Interviewer: A methionine with three phenylalanines nearby marks this site on the target, a Tubulin/FtsZ GTPase domain-containing protein from Aliarcobacter.

The target sequence: MKKITIVGLGNMGLNFINSVNKDFKKNISDIEINSLLLIPKELDKDFIINNIQKNHQIFVVAGLGGSTSNALIELVDILKRIDINPNVIVLKPFAFEGKEKVELANSVIEKLNDSLNNLKIFDNNDIDSLGDKNLPMKEMFTLMDKNIFEFIIKKASM

The starting 73-residue minibinder: MRPAGLEREEIGPDTYTFREYPNPDAPIFLYEAEVTLDENGRAIYVRAPKNSEGKELTEEEQEDFLIVINHVV

Predicted structure:
């Protein structure tokens, strides 16, 4: 039986983990799915080491552009120091969030690409292509999160 | 401009206003809020969010809108 841990980092990560636990994972019976929420401001190395199961495939999910961006780099560094090579999944911010957030997100992606083999990039700017743009925004984000989850399950099953 | 039917404006340190519209071209918003970010970067309503008629959103609407807001702060 395949075993995975989904690590949610920051607000996007929290929303994603909640959707997985309340809904998405109910249709999955052949993969053991654990979740861990980490707060960007207080990354606790000992907590991470004690709660990460090394026999699981590790997936880190985070939104970029805000305070989570630098915390993600720190988290990846912590995991690599304990011989874990995580699958990292990031969600790029909307262009309307401003140049500063967009540039920070791109900078983090560059750094992660240099150090990771398993980086997957989703983009908020693609949200209108996921469904009917007359859907409530909550539903549009649910579609995005579902696509991320389907990627995780597919990757874990390989 | 309202990509994806969402308007966001930063009005001060860690303080934002939001409007959600039914679609990018709609003239009238569904939801309006002002939020601040807590110490963990999570949005907190400064006051009860309202619809375009000034009526307070239901608890479910507030939860849904906060999920949306927390995707973009």

Designer: That is target Met137, with Phe94, Phe96 and Phe141. All structures and outcomes here are computed predictions, untested by experiment.

Interviewer: Would you expect the binder mutations Ala4→Leu + Glu20→Arg + Asn23→Met + Asn70→Arg to destabilise the complex? Ala4 touches target Phe94 and Met137, while Glu20 hydrogen-bonds to the Met137 backbone.

Designer: Yes, likely severely. No reliable pose emerges, perhaps because arginine cannot replace glutamate as a hydrogen-bond acceptor.

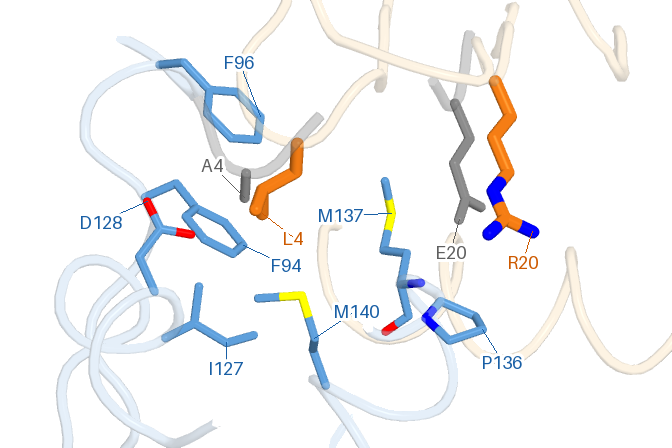
Ala4→Leu + Glu20→Arg near target Phe94 and Met137, with old side chains gray, new ones orange and target residues blue. These views use one predicted model apiece and draw its polar contacts as dashes; some don't hold up in repeat predictions, and the text doesn't count them.

Interviewer: Before I order Glu20→Leu + Pro22→Asp + Arg42→Met + His71→Asn, does it hurt binding? Arg42 meets target Asn11 and Leu14; His71 meets target Asn15 and Phe141.

Designer: Yes, predicted binding suffers badly, and placement becomes uncertain. Several contacting residues change together, so none takes sole blame.

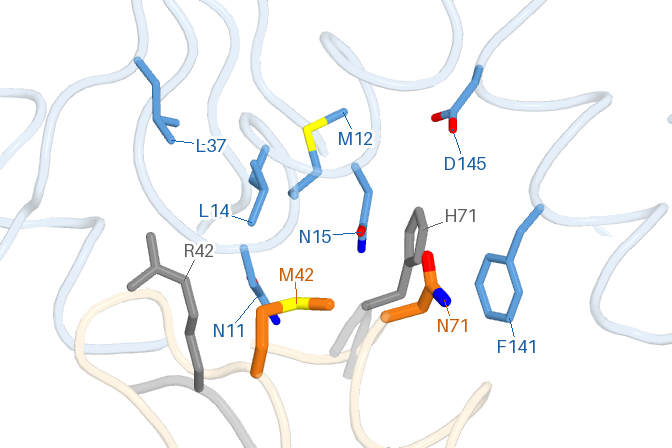
Arg42→Met + His71→Asn near target Asn11, Asn15 and Phe141.

Interviewer: Is Asn40→Met + Val68→Glu a gain-of-binding variant? Asn40 grazes target Ile39; Val68 nestles against target Met137, Lys138 and Phe141.

Designer: No, a large loss is predicted, with no dependable pose. Burying a charge among hydrophobic groups is probably costly.

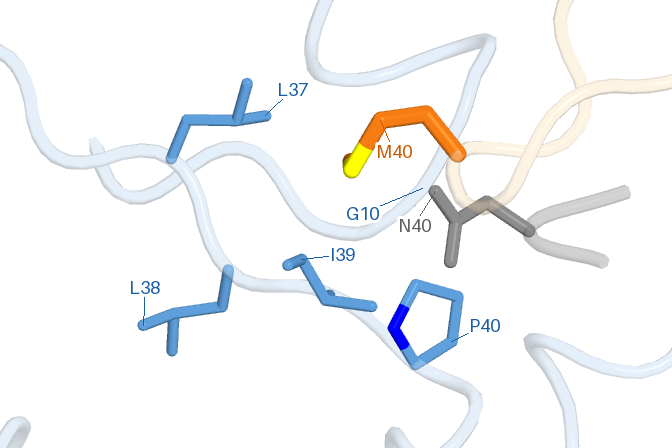
Asn40→Met near target Ile39 and Pro40.

Interviewer: Would Pro3→Ala + Ile44→Val destabilise the complex? Pro3 rests on target Phe96; Ile44 makes no lasting contact.

Designer: No, the complex is likely stabilised, and this becomes the working design. Ala3 touches target Phe94 as well as Phe96, binder Leu6 reaches target Met137, and binder His71 hydrogen-bonds to target Asp145. Removing proline may let the loop settle, though neither mutation is isolated.

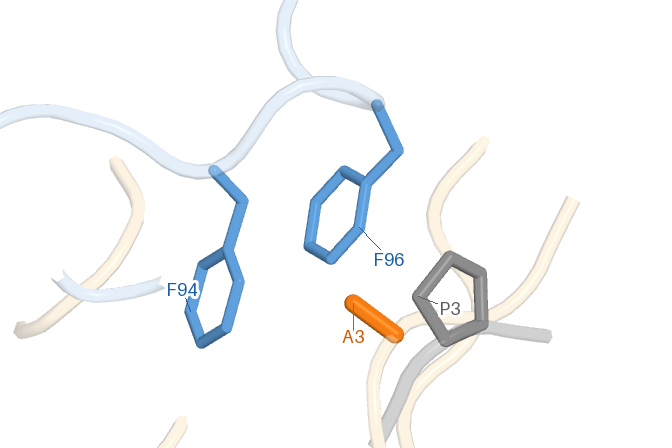
Pro3→Ala beside target Phe94 and Phe96.

Interviewer: Does Glu20→Gln + Asn70→Val hurt binding? Glu20 holds the target backbone; Asn70 skims target Asn11, Met12 and Asn15.

Designer: Yes, modelled binding falls sharply. Val70 lies against target Asn11 and Asn15, but Gln20 loses the hydrogen bond. Since glutamine is similar in size, glutamate's charge may matter.

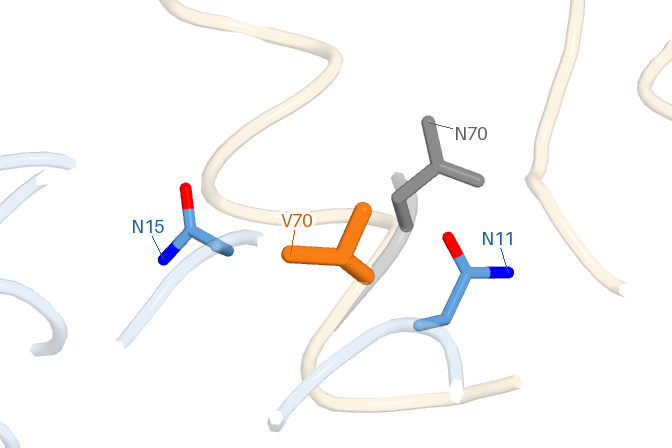
Asn70→Val beside target Asn11 and Asn15.

Interviewer: Does Leu6→Pro + Arg8→Ser + Glu20→His + Asp64→Glu gain binding? Leu6 and Glu20 contact target Met137; Arg8 and Asp64 form salt bridges with target Glu97 and Lys138, respectively.

Designer: No, it is predicted to lose heavily, leaving the pose unresolved. Besides the loss of Glu20, proline may disrupt the binder's first strand.

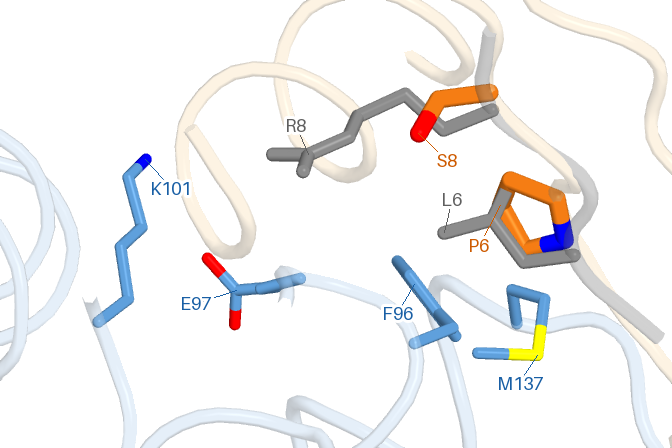
Arg8→Ser + Leu6→Pro, laid onto the earlier pose, near target Phe96, Glu97 and Met137.

Interviewer: Would Leu6→Gln + Pro24→Ile + Gly41→Lys + Ile67→Gln destabilise the complex? The originals contact target Met137, Lys133, Asn11 and Asn15, respectively.

Designer: Yes, likely greatly. No trustworthy arrangement appears; trading two hydrophobic side chains for polar ones may contribute.

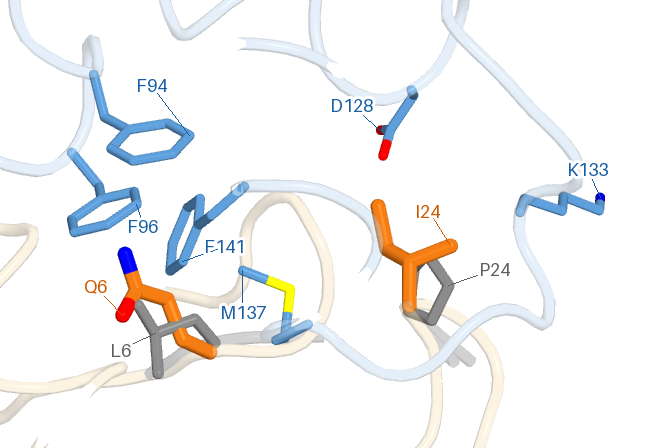
Leu6→Gln + Pro24→Ile near target Lys133 and Met137.

Interviewer: Before I order Gly41→Tyr + Asp64→Glu, does binding suffer? Gly41's backbone hydrogen-bonds to target Asn11, and Asp64 pairs with target Lys138.

Designer: Yes, the predicted loss is large. Tyr41 keeps its bond and reaches target Ser67, but Glu64 touches the lysine without a salt bridge. The extra methylene may misplace the charge.

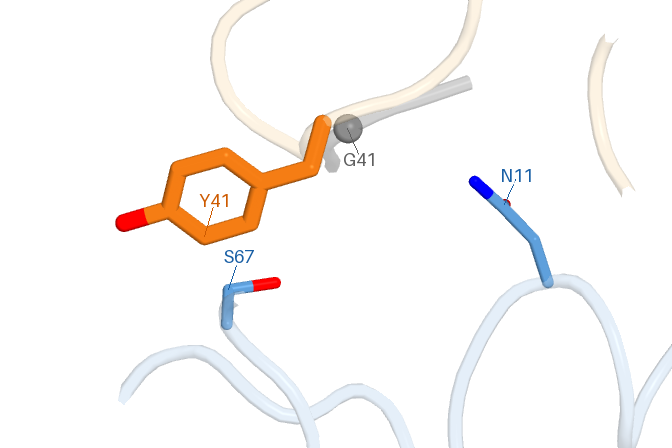
Gly41→Tyr beside target Asn11 and Ser67.

Interviewer: Should Ala3→Pro + Asp14→Asn + Asn23→Ser + His71→Arg count as a gain? Asn23 hydrogen-bonds to target Asn134, and His71 to target Asn15 and Asp145.

Designer: No, predicted binding is about neutral, so the working design stays. Pro3 loses target Phe94 and Ser23 loses its hydrogen bond, while Arg71 forms a salt bridge with target Asp145. These effects may cancel.

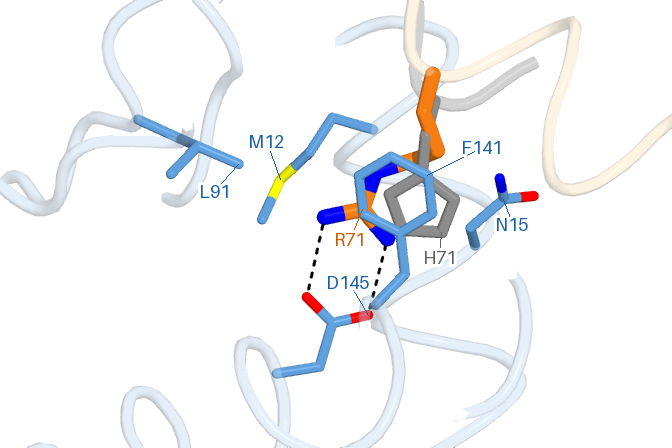
His71→Arg near target Met12, Phe141 and Asp145.

Interviewer: Would Met1→Trp + Gly5→Leu destabilise the complex? Met1 has no regular partner; Gly5 brushes target Met137.

Designer: Yes, likely by a lot. Trp1 reaches target Phe96 and Leu5 meets target Met137, but binder Ala3 and Arg8 lose contacts. The added bulk may displace them.

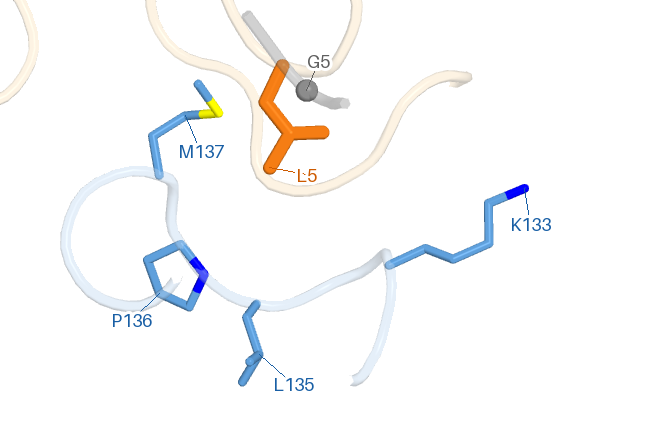
Gly5→Leu near target Pro136 and Met137.

Interviewer: Does Gly41→Thr + Asp64→Tyr hurt binding? These again replace partners of target Asn11 and Lys138.

Designer: Yes, computed binding suffers greatly, with no settled pose. Tyrosine cannot supply the salt bridge, and threonine may strain a backbone suited to glycine.

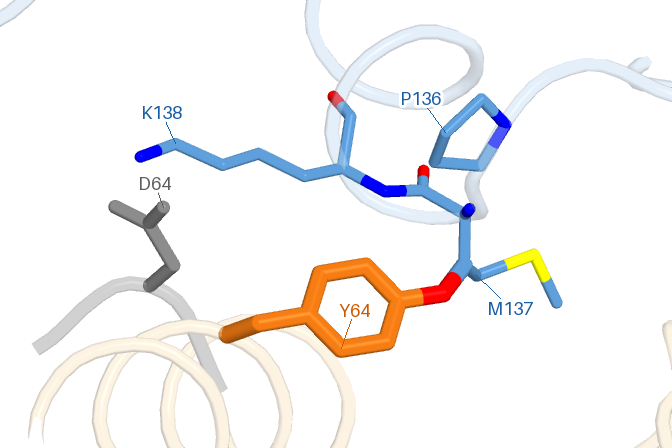
Asp64→Tyr near target Lys138.

Interviewer: Is Arg8→Met + Asn40→Asp a gain-of-binding variant? Arg8 lies on target Phe96 and bonds with Glu97, close to Lys101; Asn40 grazes target Asn11 and Ile39.

Designer: Yes, it gains predicted binding and becomes the working design. Met8 still touches target Phe96 and Glu97, and binder Leu6 adds target Phe96 and Phe141. Relieving repulsion from the lysine may outweigh the lost salt bridge, though Asp40, still peripheral, could contribute.

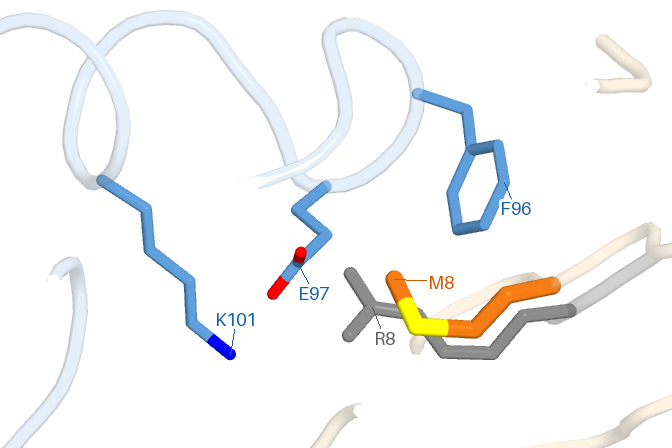
Arg8→Met beside target Phe96, Glu97 and Lys101.

Interviewer: Would Leu6→Arg + Tyr16→Glu + Pro22→Asp + Val73→Thr destabilise the complex? Leu6 sits in that hydrophobic cluster; Tyr16 hydrogen-bonds to target Lys101.

Designer: Yes, likely severely. The binder finds no convincing position, plausibly because arginine brings charge into the cluster.

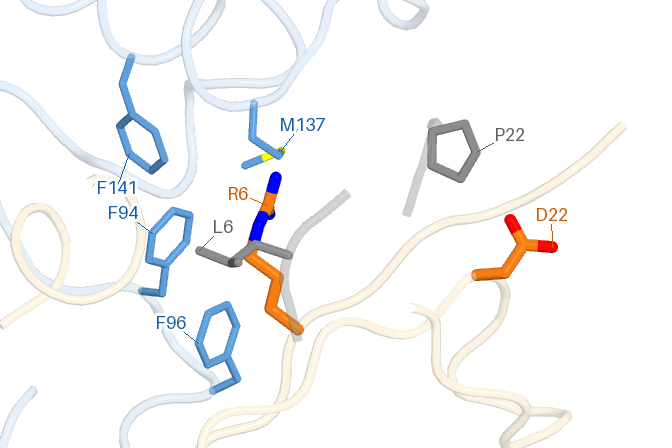
Leu6→Arg + Pro22→Asp with target Phe96, Met137 and Phe141.

Interviewer: Before I order Ala3→Ile + Glu10→Gln + Asp14→Asn + Arg47→Gly, does it hurt binding? Only Ala3 has steady partners, target Phe94 and Phe96.

Designer: No, it is predicted to help, and all four enter the working design. Ile3 keeps both rings and adds target Asn125. Fuller packing is a plausible reason, but the other mutations may act indirectly.

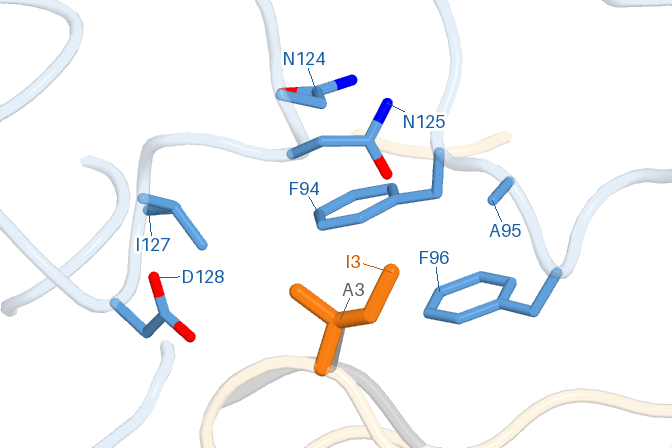
Ala3→Ile beside target Phe94, Phe96 and Asn125.

Interviewer: Does Gly5→Ala + Glu20→Arg gain binding? Gly5 skims target Met137, whose backbone Glu20 holds.

Designer: No, expected binding drops steeply, without a credible pose. Losing the hydrogen-bond acceptor is again a likely cause.

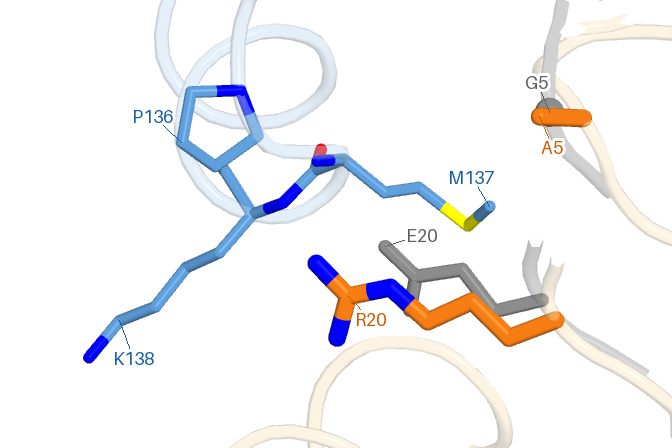
Glu20→Arg + Gly5→Ala near target Met137 and Lys138.

Interviewer: Would Leu6→Val + Asp64→Glu destabilise the complex? Leu6 spans target Phe96, Met137 and Phe141; Asp64 pairs with target Lys138.

Designer: Yes, likely greatly. Val6 misses target Phe141, Glu64 disengages, and binder Glu20 loses its hydrogen bond. Side-chain length appears to matter even when the chemistry is conserved.

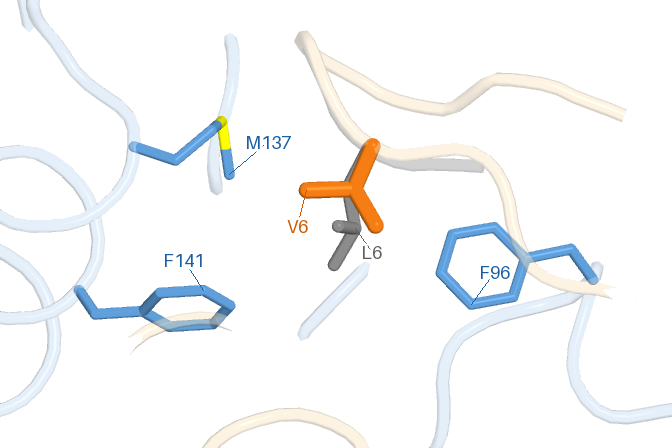
Leu6→Val near target Phe96, Met137 and Phe141.

Interviewer: Does Met1→Ile + Leu6→Val + Asp25→Tyr + Arg42→Leu hurt binding? Met1 now touches target Ala95 and Phe96, Leu6 fills the cluster, and the others make glancing contacts.

Designer: Yes, predicted binding suffers badly. Leu42 settles against target Gly10, Asn11 and Ile39, but Val6 retains only target Met137, and binder Tyr16, Glu20 and Asn23 lose hydrogen bonds. Extra packing at the edge apparently cannot compensate.

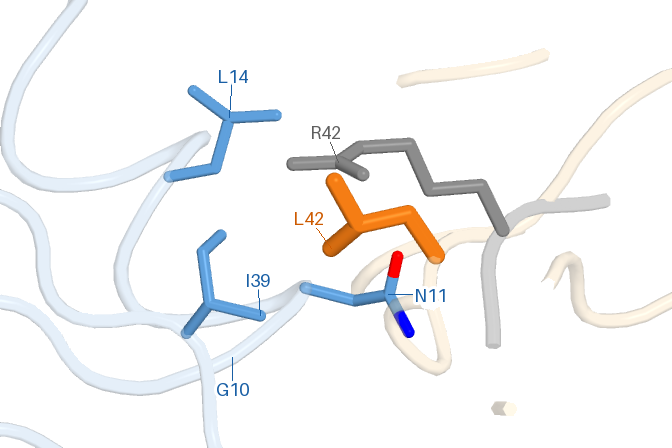
Arg42→Leu near target Gly10, Asn11 and Ile39.

Interviewer: Which design comes out best?

Designer: The working design, carrying Pro3→Ile + Arg8→Met + Glu10→Gln + Asp14→Asn + Asn40→Asp + Ile44→Val + Arg47→Gly. It is predicted to bind far better than the start, with a confidently modelled interface.

Its sequence: MRIAGLEMEQIGPNTYTFREYPNPDAPIFLYEAEVTLDEDGRAVYVGAPKNSEGKELTEEEQEDFLIVINHVV

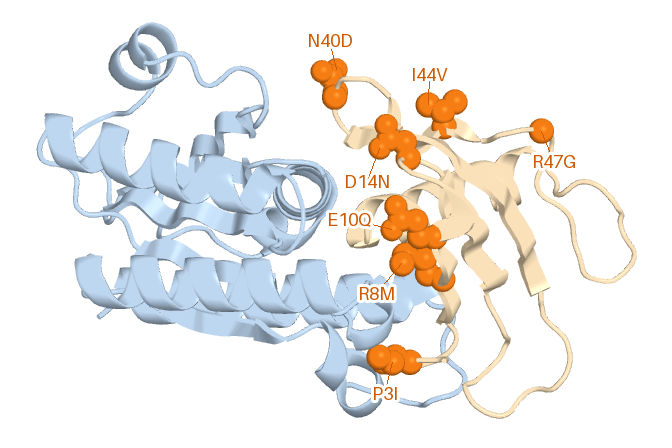
The final complex, with target pale blue, binder pale orange and side chains that differ from the start as orange spheres.

Interviewer: What does this target want from a binder?

Designer: The predictions favor hydrophobic cover over target Phe94, Phe96, Met137 and Phe141, supplied by binder Ile3, Leu6, Met8, Val68 and Val72. Around it they favor precisely placed polar groups: binder Glu20 at the target Met137 backbone, the short binder Asp64 against target Lys138, and binder His71 between target Asn15 and Asp145, where arginine may be tolerated.

They disfavor charge at binder positions 6 and 68, shortening Leu6, enlarging Gly5 or Gly41, and replacing Glu20 or Asp64, even with close relatives. Each warning is inferred from combined mutations, but together they argue against adding peripheral contacts at the expense of those around target Met137.